# Designing a minibinder for a Polycomb VEFS-box protein

The target is a Polycomb protein VEFS-Box domain-containing protein from Mesangiospermae.

Target sequence: MQLLGGFSDVAEEEKRIMHMWNSFKRRQRILADGHVPWACEAFTHQHGQELVQNPRLRWCWRVLMIKLWNHGLLNGRTMNICNKHLEVLESQRADPKQS

Starting binder sequence: MSEEERIARNKVRQARAEINDLINEAIHKLEEEGDIEKAKRLLETARQYRDLMEEPAEEVGEEGVVEEVDEKIEELKEKIEEA

Backbone model:
């Protein structure tokens, strides 16, 4: 069994994003699947700067949203809104002259 | 190899692995369970990962990986349409 390799480069960020997401859901009392799209928007807005500052964490969040979409818990419109918000924040931090 | 380059390569490998897993699951759902709707959702999920990997693949000159997954996604689409 091989425990080391390039696949682990974001393993800590995966754990961190799952903890942040589960903690966020508990604090916001997200009890129904119908609330997941709203929770994703709220999470993305609340943590947007942290996600932009940590590209590995941002990647893990985008992956998590895709998994939520795969399970029928998120819709394409909400995912586009979240991704667009992150793109705007990334553009404002990395290269404001391109705006 | 820079750390940024290594991270981008790992993102591409992660997305490629997820896409392959999704395609394999979709084939199983389609052929073993007859669940066309689940296979379609898995196909669309693979396309989401494909779109996600495009930027890091370009950053490290691995656009060929994106082309490979596009071919696999098209093959899966054709299998679903045949069912």
């Amino acid at each position: 069994m091989q425990l080391l390799g390039g696949f682990s480069d974001v393993a800590e960020e995966e754990k961190r994003i799952m903890h942040m997401w589960n903690s966020f859901k508990r604090r916001q009392r997200i009890l129904a699947d119908g609330h997941v799209p709203w929770a994703c928007e709220a999470f993305t807005h609340q943590h947007g700067q942290e996600l932009v500052q940590n590209p590995r964490l941002r990647w893990c969040w985008r992956v998590l949203m895709i998994k939520l979409w795969n399970h029928g818990l998120l819709n394409g419109r909400t995912m586009n809104i979240c991704n667009k918000h992150l793109e705007v924040l990334e553009s404002q931090r990395a290269d404001p002259k391109q705006s | 190899m820079s750390e940024e380059e290594r991270i981008a390569r790992n993102k591409v490998r992660q997305a490629r692995a997820e896409i392959n897993d999704l395609i394999n699951e979709a084939i199983h759902k389609l052929e073993e369970e007859g669940d066309i709707e689940k296979a379609k959702r898995l196909l669309e999920t693979a396309r989401q990962y494909r779109d996600l990997m495009e930027e890091p693949a370009e950053e490290v000159g691995e656009e060929g990986v994106v082309e490979e997954v596009d071919e696999k996604i098209e093959e899966l689409k054709e299998k679903i349409e045949e069912a």

The structures and outcomes described here are computed by a structural model: plausible predictions, but unverified by experiment.

## The binder's two contact helices

What happens when the starting binder takes N10L, K11F and Y49L? Predicted affinity decreases sharply, so the starting design remains the reference, the running best on which each round builds. In it, first-helix Asn10 hydrogen-bonds to target Asp9 and Lys11 rests on target Trp59, while second-helix Tyr49 lies against target Val63 and Ile66. The variant has no reliable placement, and no single swap can be blamed.

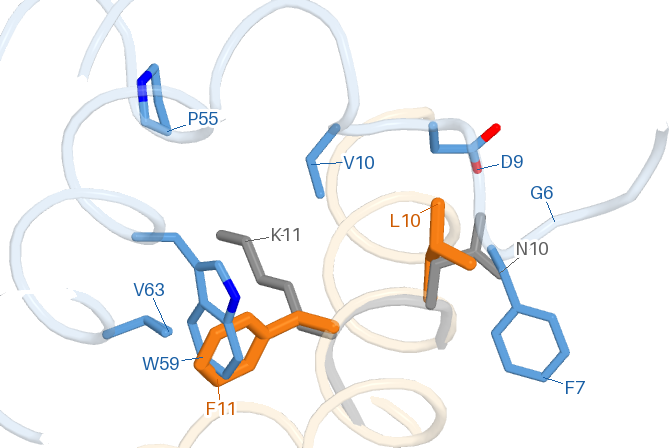
N10L and K11F are overlaid on the earlier pose near target Phe7, Asp9 and Trp59, with old side chains gray, new ones orange and target residues blue. The close-ups each come from a single predicted structure, whose polar contacts are dashed; a bond that most other predictions lack is treated as absent in the text.

How do I7T, N10A and R41H fare together? The variant is superior by the score, and all three swaps enter the reference. Binder Thr7 keeps isoleucine's packing on target Arg56 and adds a hydrogen bond. Binder Ala10 gives up the bond to target Asp9, and binder Leu52 loses contact with target Ile66. On the second helix, Arg41 bonds to the backbone of target Trp69, whereas His41 bonds to the backbone of both Trp69 and Asn70 and packs against them. A compact, polar ring plausibly suits that spot, though the swaps share the credit.

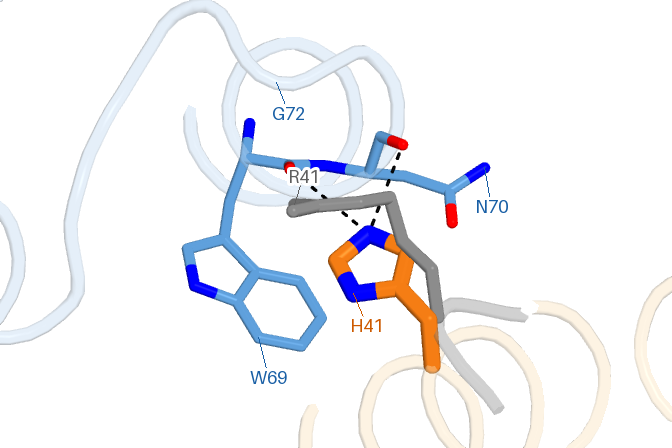
R41H is shown beside target Trp69, Asn70 and Gly72.

What do L42F and L52Q do on the second helix? They bring a large decrease in predicted affinity. In the reference, binder Leu42 only grazes target Asn70, while Leu52 nestles against target Trp59 and Arg62. The model cannot place the variant with confidence. A polar amide may be a poor substitute for leucine there, but the added bulk at 42 could also matter.

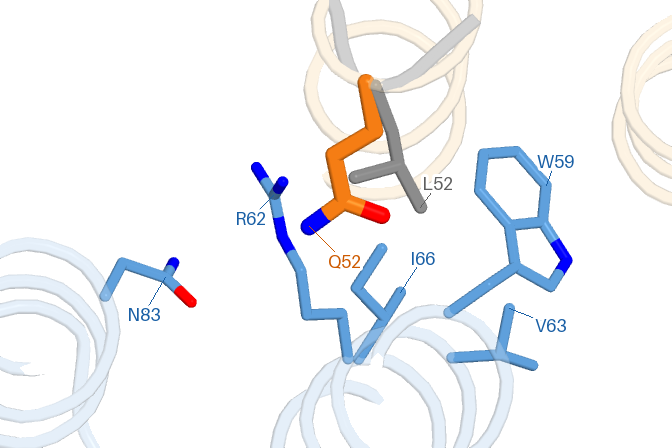
L52Q is superimposed on the earlier pose near target Trp59, Arg62 and Ile66.

Where do L42M, T45F and L52S leave the design? It is far inferior by the score, with no dependable binding mode. Binder Thr45 normally packs against target Trp69 and Asn70 and hydrogen-bonds to the latter. Phenylalanine is much larger and lacks the hydroxyl, while serine at 52 removes most of the surface that meets target Trp59. Either change could be costly.

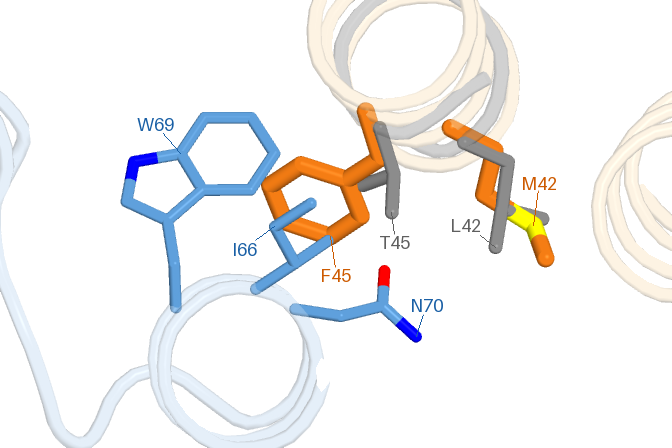
T45F and L42M are laid onto the earlier pose by target Ile66, Trp69 and Asn70.

What follows from K11A, Y49F and L52K? Predicted affinity decreases steeply, and the binder's position becomes uncertain. Alanine shortens the binder side chain resting on target Trp59, phenylalanine removes the hydroxyl of binder Tyr49, and lysine at 52 could bring a positive charge near target Arg62. These possible costs cannot be separated.

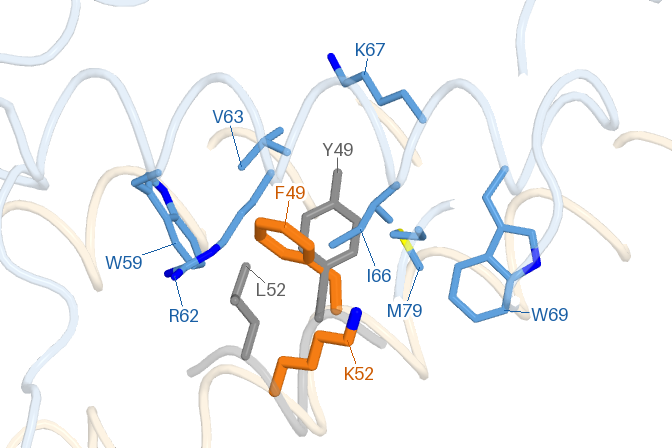
L52K and Y49F are shown with target Trp59, Arg62, Val63 and Ile66.

Does N24R, on the first helix, make a difference? Predicted affinity is essentially unchanged, and the reference stays. Neither asparagine nor arginine at this binder position touches the target consistently, which probably explains the indifference.

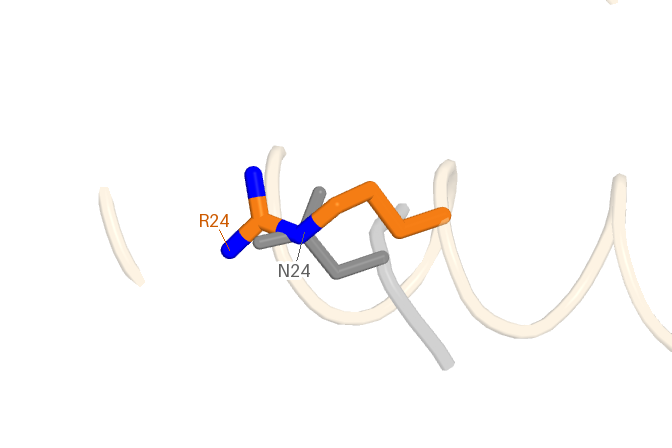
N24R is shown with no target residue near enough to draw.

## Around target Ile66 and Trp69

What is the effect of E33K with Q48M? Predicted affinity increases, and both swaps are carried forward. Binder position 33 makes no lasting target contact before or after. On the second helix, Gln48 packs against target Ile66 and Met79, and Met48 keeps these contacts while also reaching Trp69. A flexible, nonpolar chain suits such hydrophobic neighbours, making Q48M the likelier contributor, although it is not tested alone.

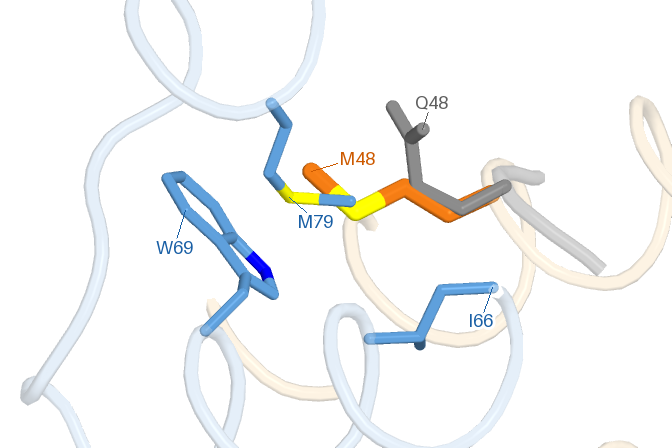
Q48M is shown among target Ile66, Trp69 and Met79.

How does the binder respond to Y49D alone? By the score it is greatly inferior, and no convincing pose remains. The ring of binder Tyr49 covers target Val63 and Ile66. Aspartate is short and charged, so it probably leaves that patch uncovered, and burying its charge there would be expensive.

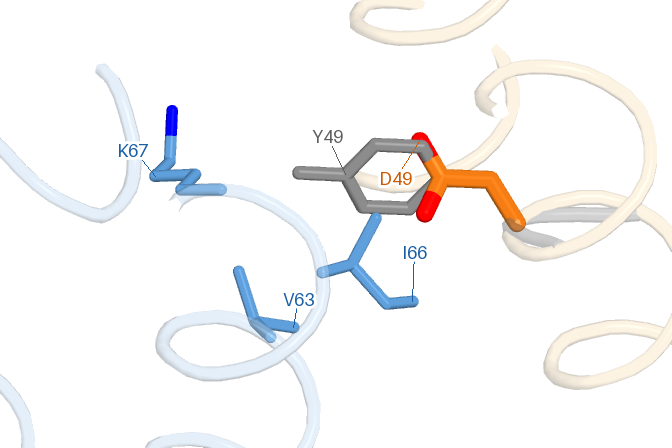
Y49D is overlaid on the earlier pose beside target Val63, Ile66 and Lys67.

What comes of A10Q, E18A and M48F? The decrease in predicted affinity is large, and the model finds no trustworthy arrangement. In this reference, binder Ala10 sits against target Asp9, and first-helix Glu18 forms a salt bridge with target Lys67. The swaps enlarge the former, remove the latter's charge, and replace pliable Met48 with a rigid ring. Crowding and the lost charge pair are both possible causes.

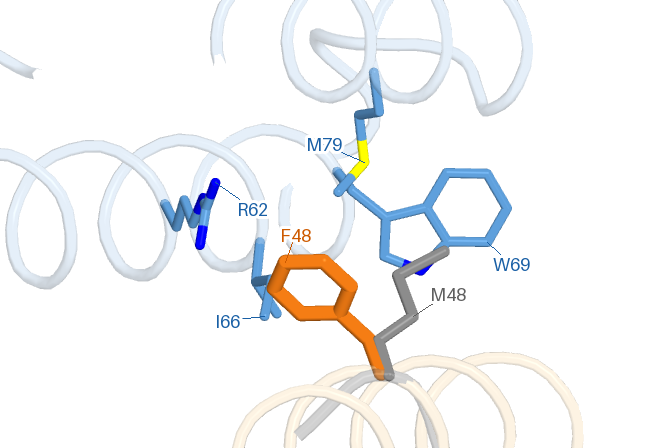
M48F is placed on the earlier pose near target Ile66, Trp69 and Met79.

How do Q14F, H41L and T45S compare with the reference? The combination is much inferior by the score and lacks a credible pose. First-helix Gln14 ordinarily touches target Phe7 and hydrogen-bonds to target Trp59, while binder His41 and Thr45 grip target Trp69 and Asn70. Phenylalanine and leucine cannot supply side-chain hydrogen bonds, and serine lacks threonine's methyl group, so both helices may lose their hold.

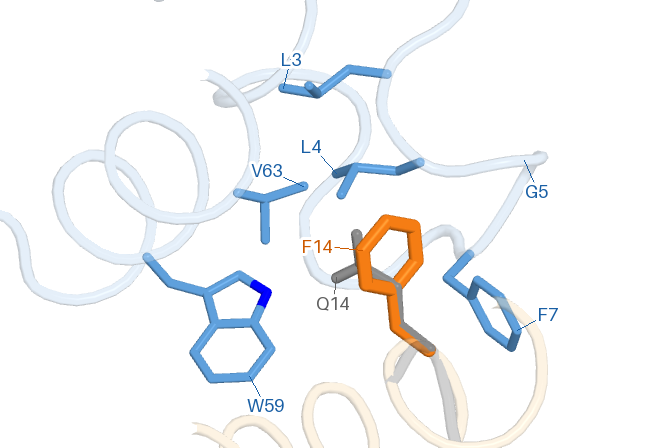
Q14F is superimposed on the earlier pose near target Phe7, Trp59 and Val63.

What does H41I do by itself? Predicted affinity decreases greatly. The binder adopts a different pose, with Ile41 against target Phe7 and Trp59, in place of histidine's contacts with target Trp69 and Asn70. Arginine and histidine at 41 both bond to the target backbone, which isoleucine's side chain cannot do. This suggests that a hydrogen-bond donor here helps set the binder's orientation.

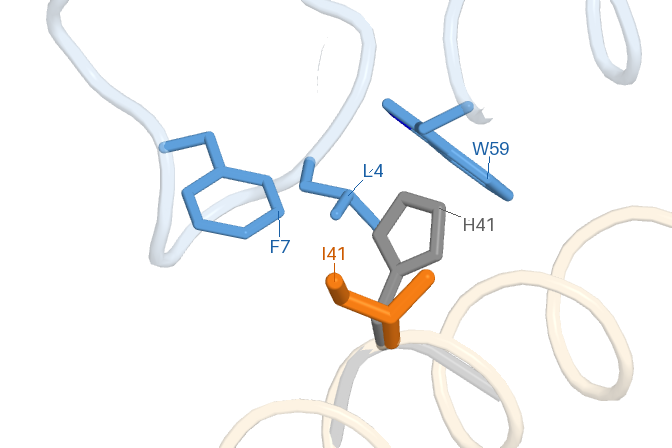
H41I is shown near target Leu4, Phe7 and Trp59, with the old binder laid onto the new pose.

## The edges of the interface

What changes with R6Y on the first helix? The variant is about level by the score and is not kept. Binder Arg6 packs on target Asp9, whereas Tyr6 lies against target Gly6 and Phe7 and bonds to the Phe7 backbone. Binder Pro56 also settles on target Trp59, but binder Glu3 approaches the like-charged target Asp9. The gains and costs may cancel.

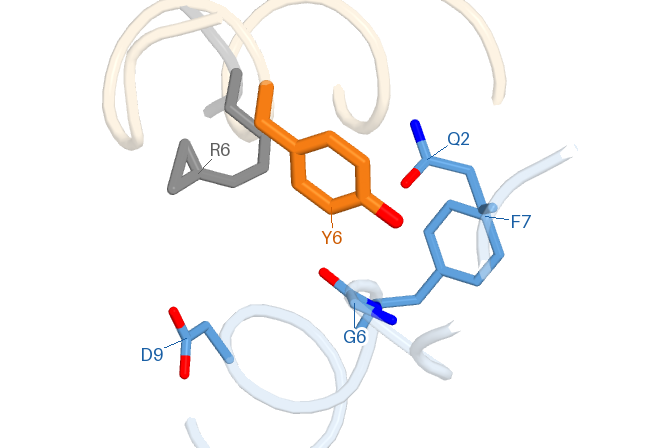
R6Y is shown beside target Gly6, Phe7 and Asp9.

What about L42M on its own? Predicted affinity holds roughly steady, and the binder keeps Leu42. Both side chains merely brush target Asn70. This tolerance points to T45F, L52S or both as the trouble in the earlier round containing L42M, though the reference has since changed.

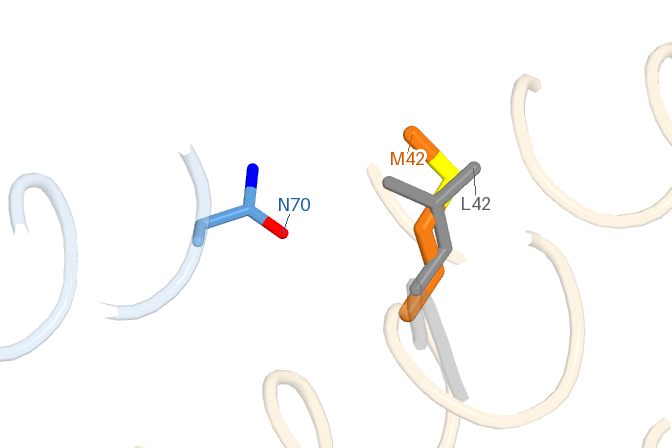
L42M is shown next to target Asn70.

How do E3D, A10E and P56V work out? The design is inferior by the score. Binder Glu3 packs and forms a salt bridge with target Arg56, which the shorter Asp3 hardly reaches. Binder Glu10 trades alanine's packing on target Asp9 for a hydrogen bond to target Ser8. Meanwhile, binder Val56 meets target Trp59 more fully than proline does, and binder Glu55 pairs with target Arg62. The lost salt bridge, or an acid placed near target Asp9, may outweigh these additions.

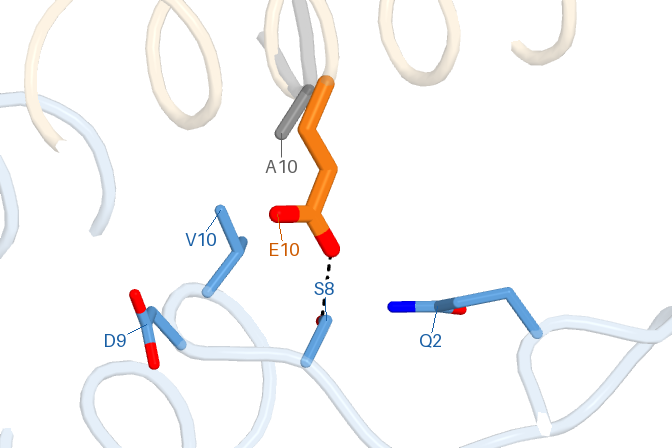
A10E is shown near target Ser8, Asp9 and Val10.

What results from R6H, H41Y and Y49L? Predicted affinity decreases heavily, leaving no well-defined complex. The binder loses the arginine beside target Asp9, takes a longer ring where His41 meets target Trp69 and Asn70, and loses the aromatic cover over target Val63 and Ile66. The last two positions are sensitive to single swaps, making them the stronger suspects.

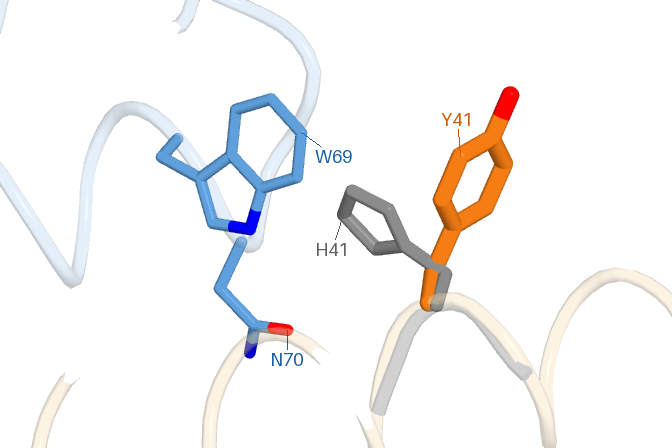
H41Y is overlaid on the earlier pose by target Trp69 and Asn70.

## Along target Trp59 and Lys67

What does K11Q do on the first helix? Predicted affinity increases, and the swap joins the reference. Lysine and glutamine both pack on target Trp59, so the contacts do not explain the gain. One possibility is that a neutral side chain sits more comfortably near the positive charge of target Arg56.

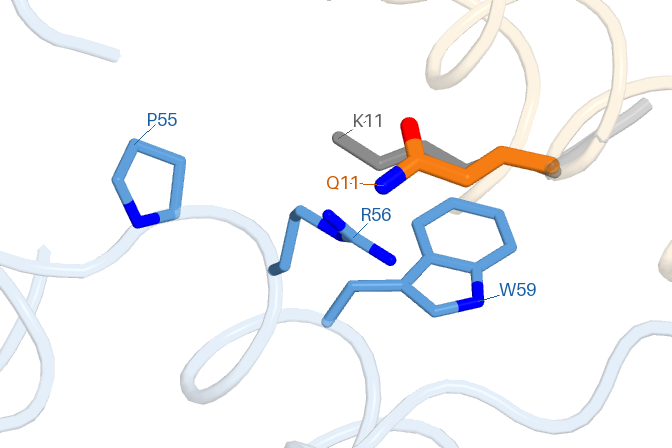
K11Q is shown with target Pro55, Arg56 and Trp59.

How does E18T fare? It is inferior by the score. Binder Glu18 forms a salt bridge with target Lys67, while the short, uncharged Thr18 has no persistent target contact. Because this swap stands alone, it supports the value of that charge pair.

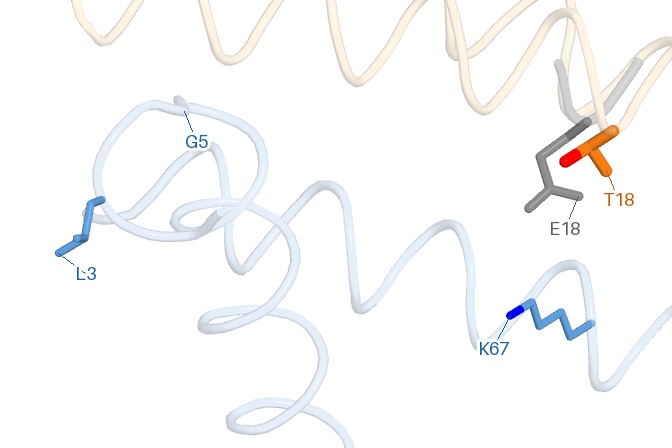
E18T is shown near target Leu3, Gly5 and Lys67.

What happens with Q14N and L22F, both on the first helix? There is a large decrease in predicted affinity. Binder Gln14 hydrogen-bonds to target Trp59, but Asn14, with the same amide on a shorter chain, makes no stable contact. Binder position 22 only skims target Asn70 as either residue, and the salt bridge from binder Glu18 to target Lys67 disappears. Lost reach at 14 is a plausible cause, though L22F may contribute.

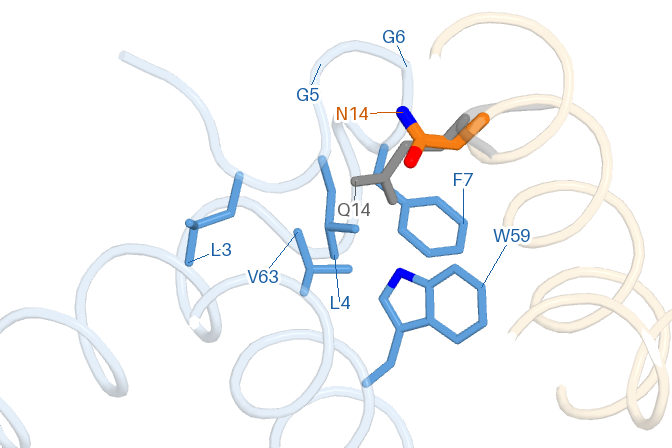
Q14N is shown near target Phe7, Trp59 and Val63.

## What the target asks of a binder

The best design overall carries I7T, N10A, K11Q, E33K, R41H and Q48M. It is far superior to the start by the score, and its interface is predicted with confidence.

Final binder sequence: MSEEERTARAQVRQARAEINDLINEAIHKLEEKGDIEKAKHLLETARMYRDLMEEPAEEVGEEGVVEEVDEKIEELKEKIEEA

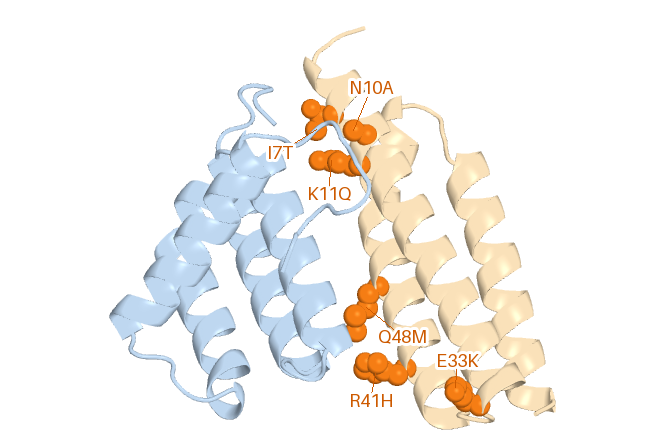
The final complex shows the target in pale blue, the binder in pale orange and side chains that differ from the start as orange spheres.

On the binder's second helix, the predictions favor nonpolar surfaces against the target's hydrophobic residues: flexible Met48 against Ile66, Trp69 and Met79, aromatic Tyr49 over Val63 and Ile66, and Leu52 against Trp59 and Arg62. Around target Trp69 and Asn70, they favor compact side chains that both pack and hydrogen-bond, namely binder His41 and Thr45, with Glu44 also resting on that tryptophan.

On the first helix, the predictions favor neutral glutamines at 11 and 14, one packing on target Trp59 and the other bonding to it. Binder Ala15 and second-helix Pro56 also meet this ring, and binder Arg13 lies against target Phe7. Glutamates at binder positions 3 and 18 supply the charge and reach for target Arg56 and Lys67. Binder Thr7 and a small Ala10 belong to the favored design, though neither is tested alone.

The clearest swaps to avoid are aspartate at binder position 49, isoleucine at 41 and threonine at 18. Combined swaps also argue for caution with polar residues at 52, bulky rings at 45 or 48, and shorter side chains at 3 or 14. Binder positions 6, 24 and 42 accept the single swaps tried with little predicted effect.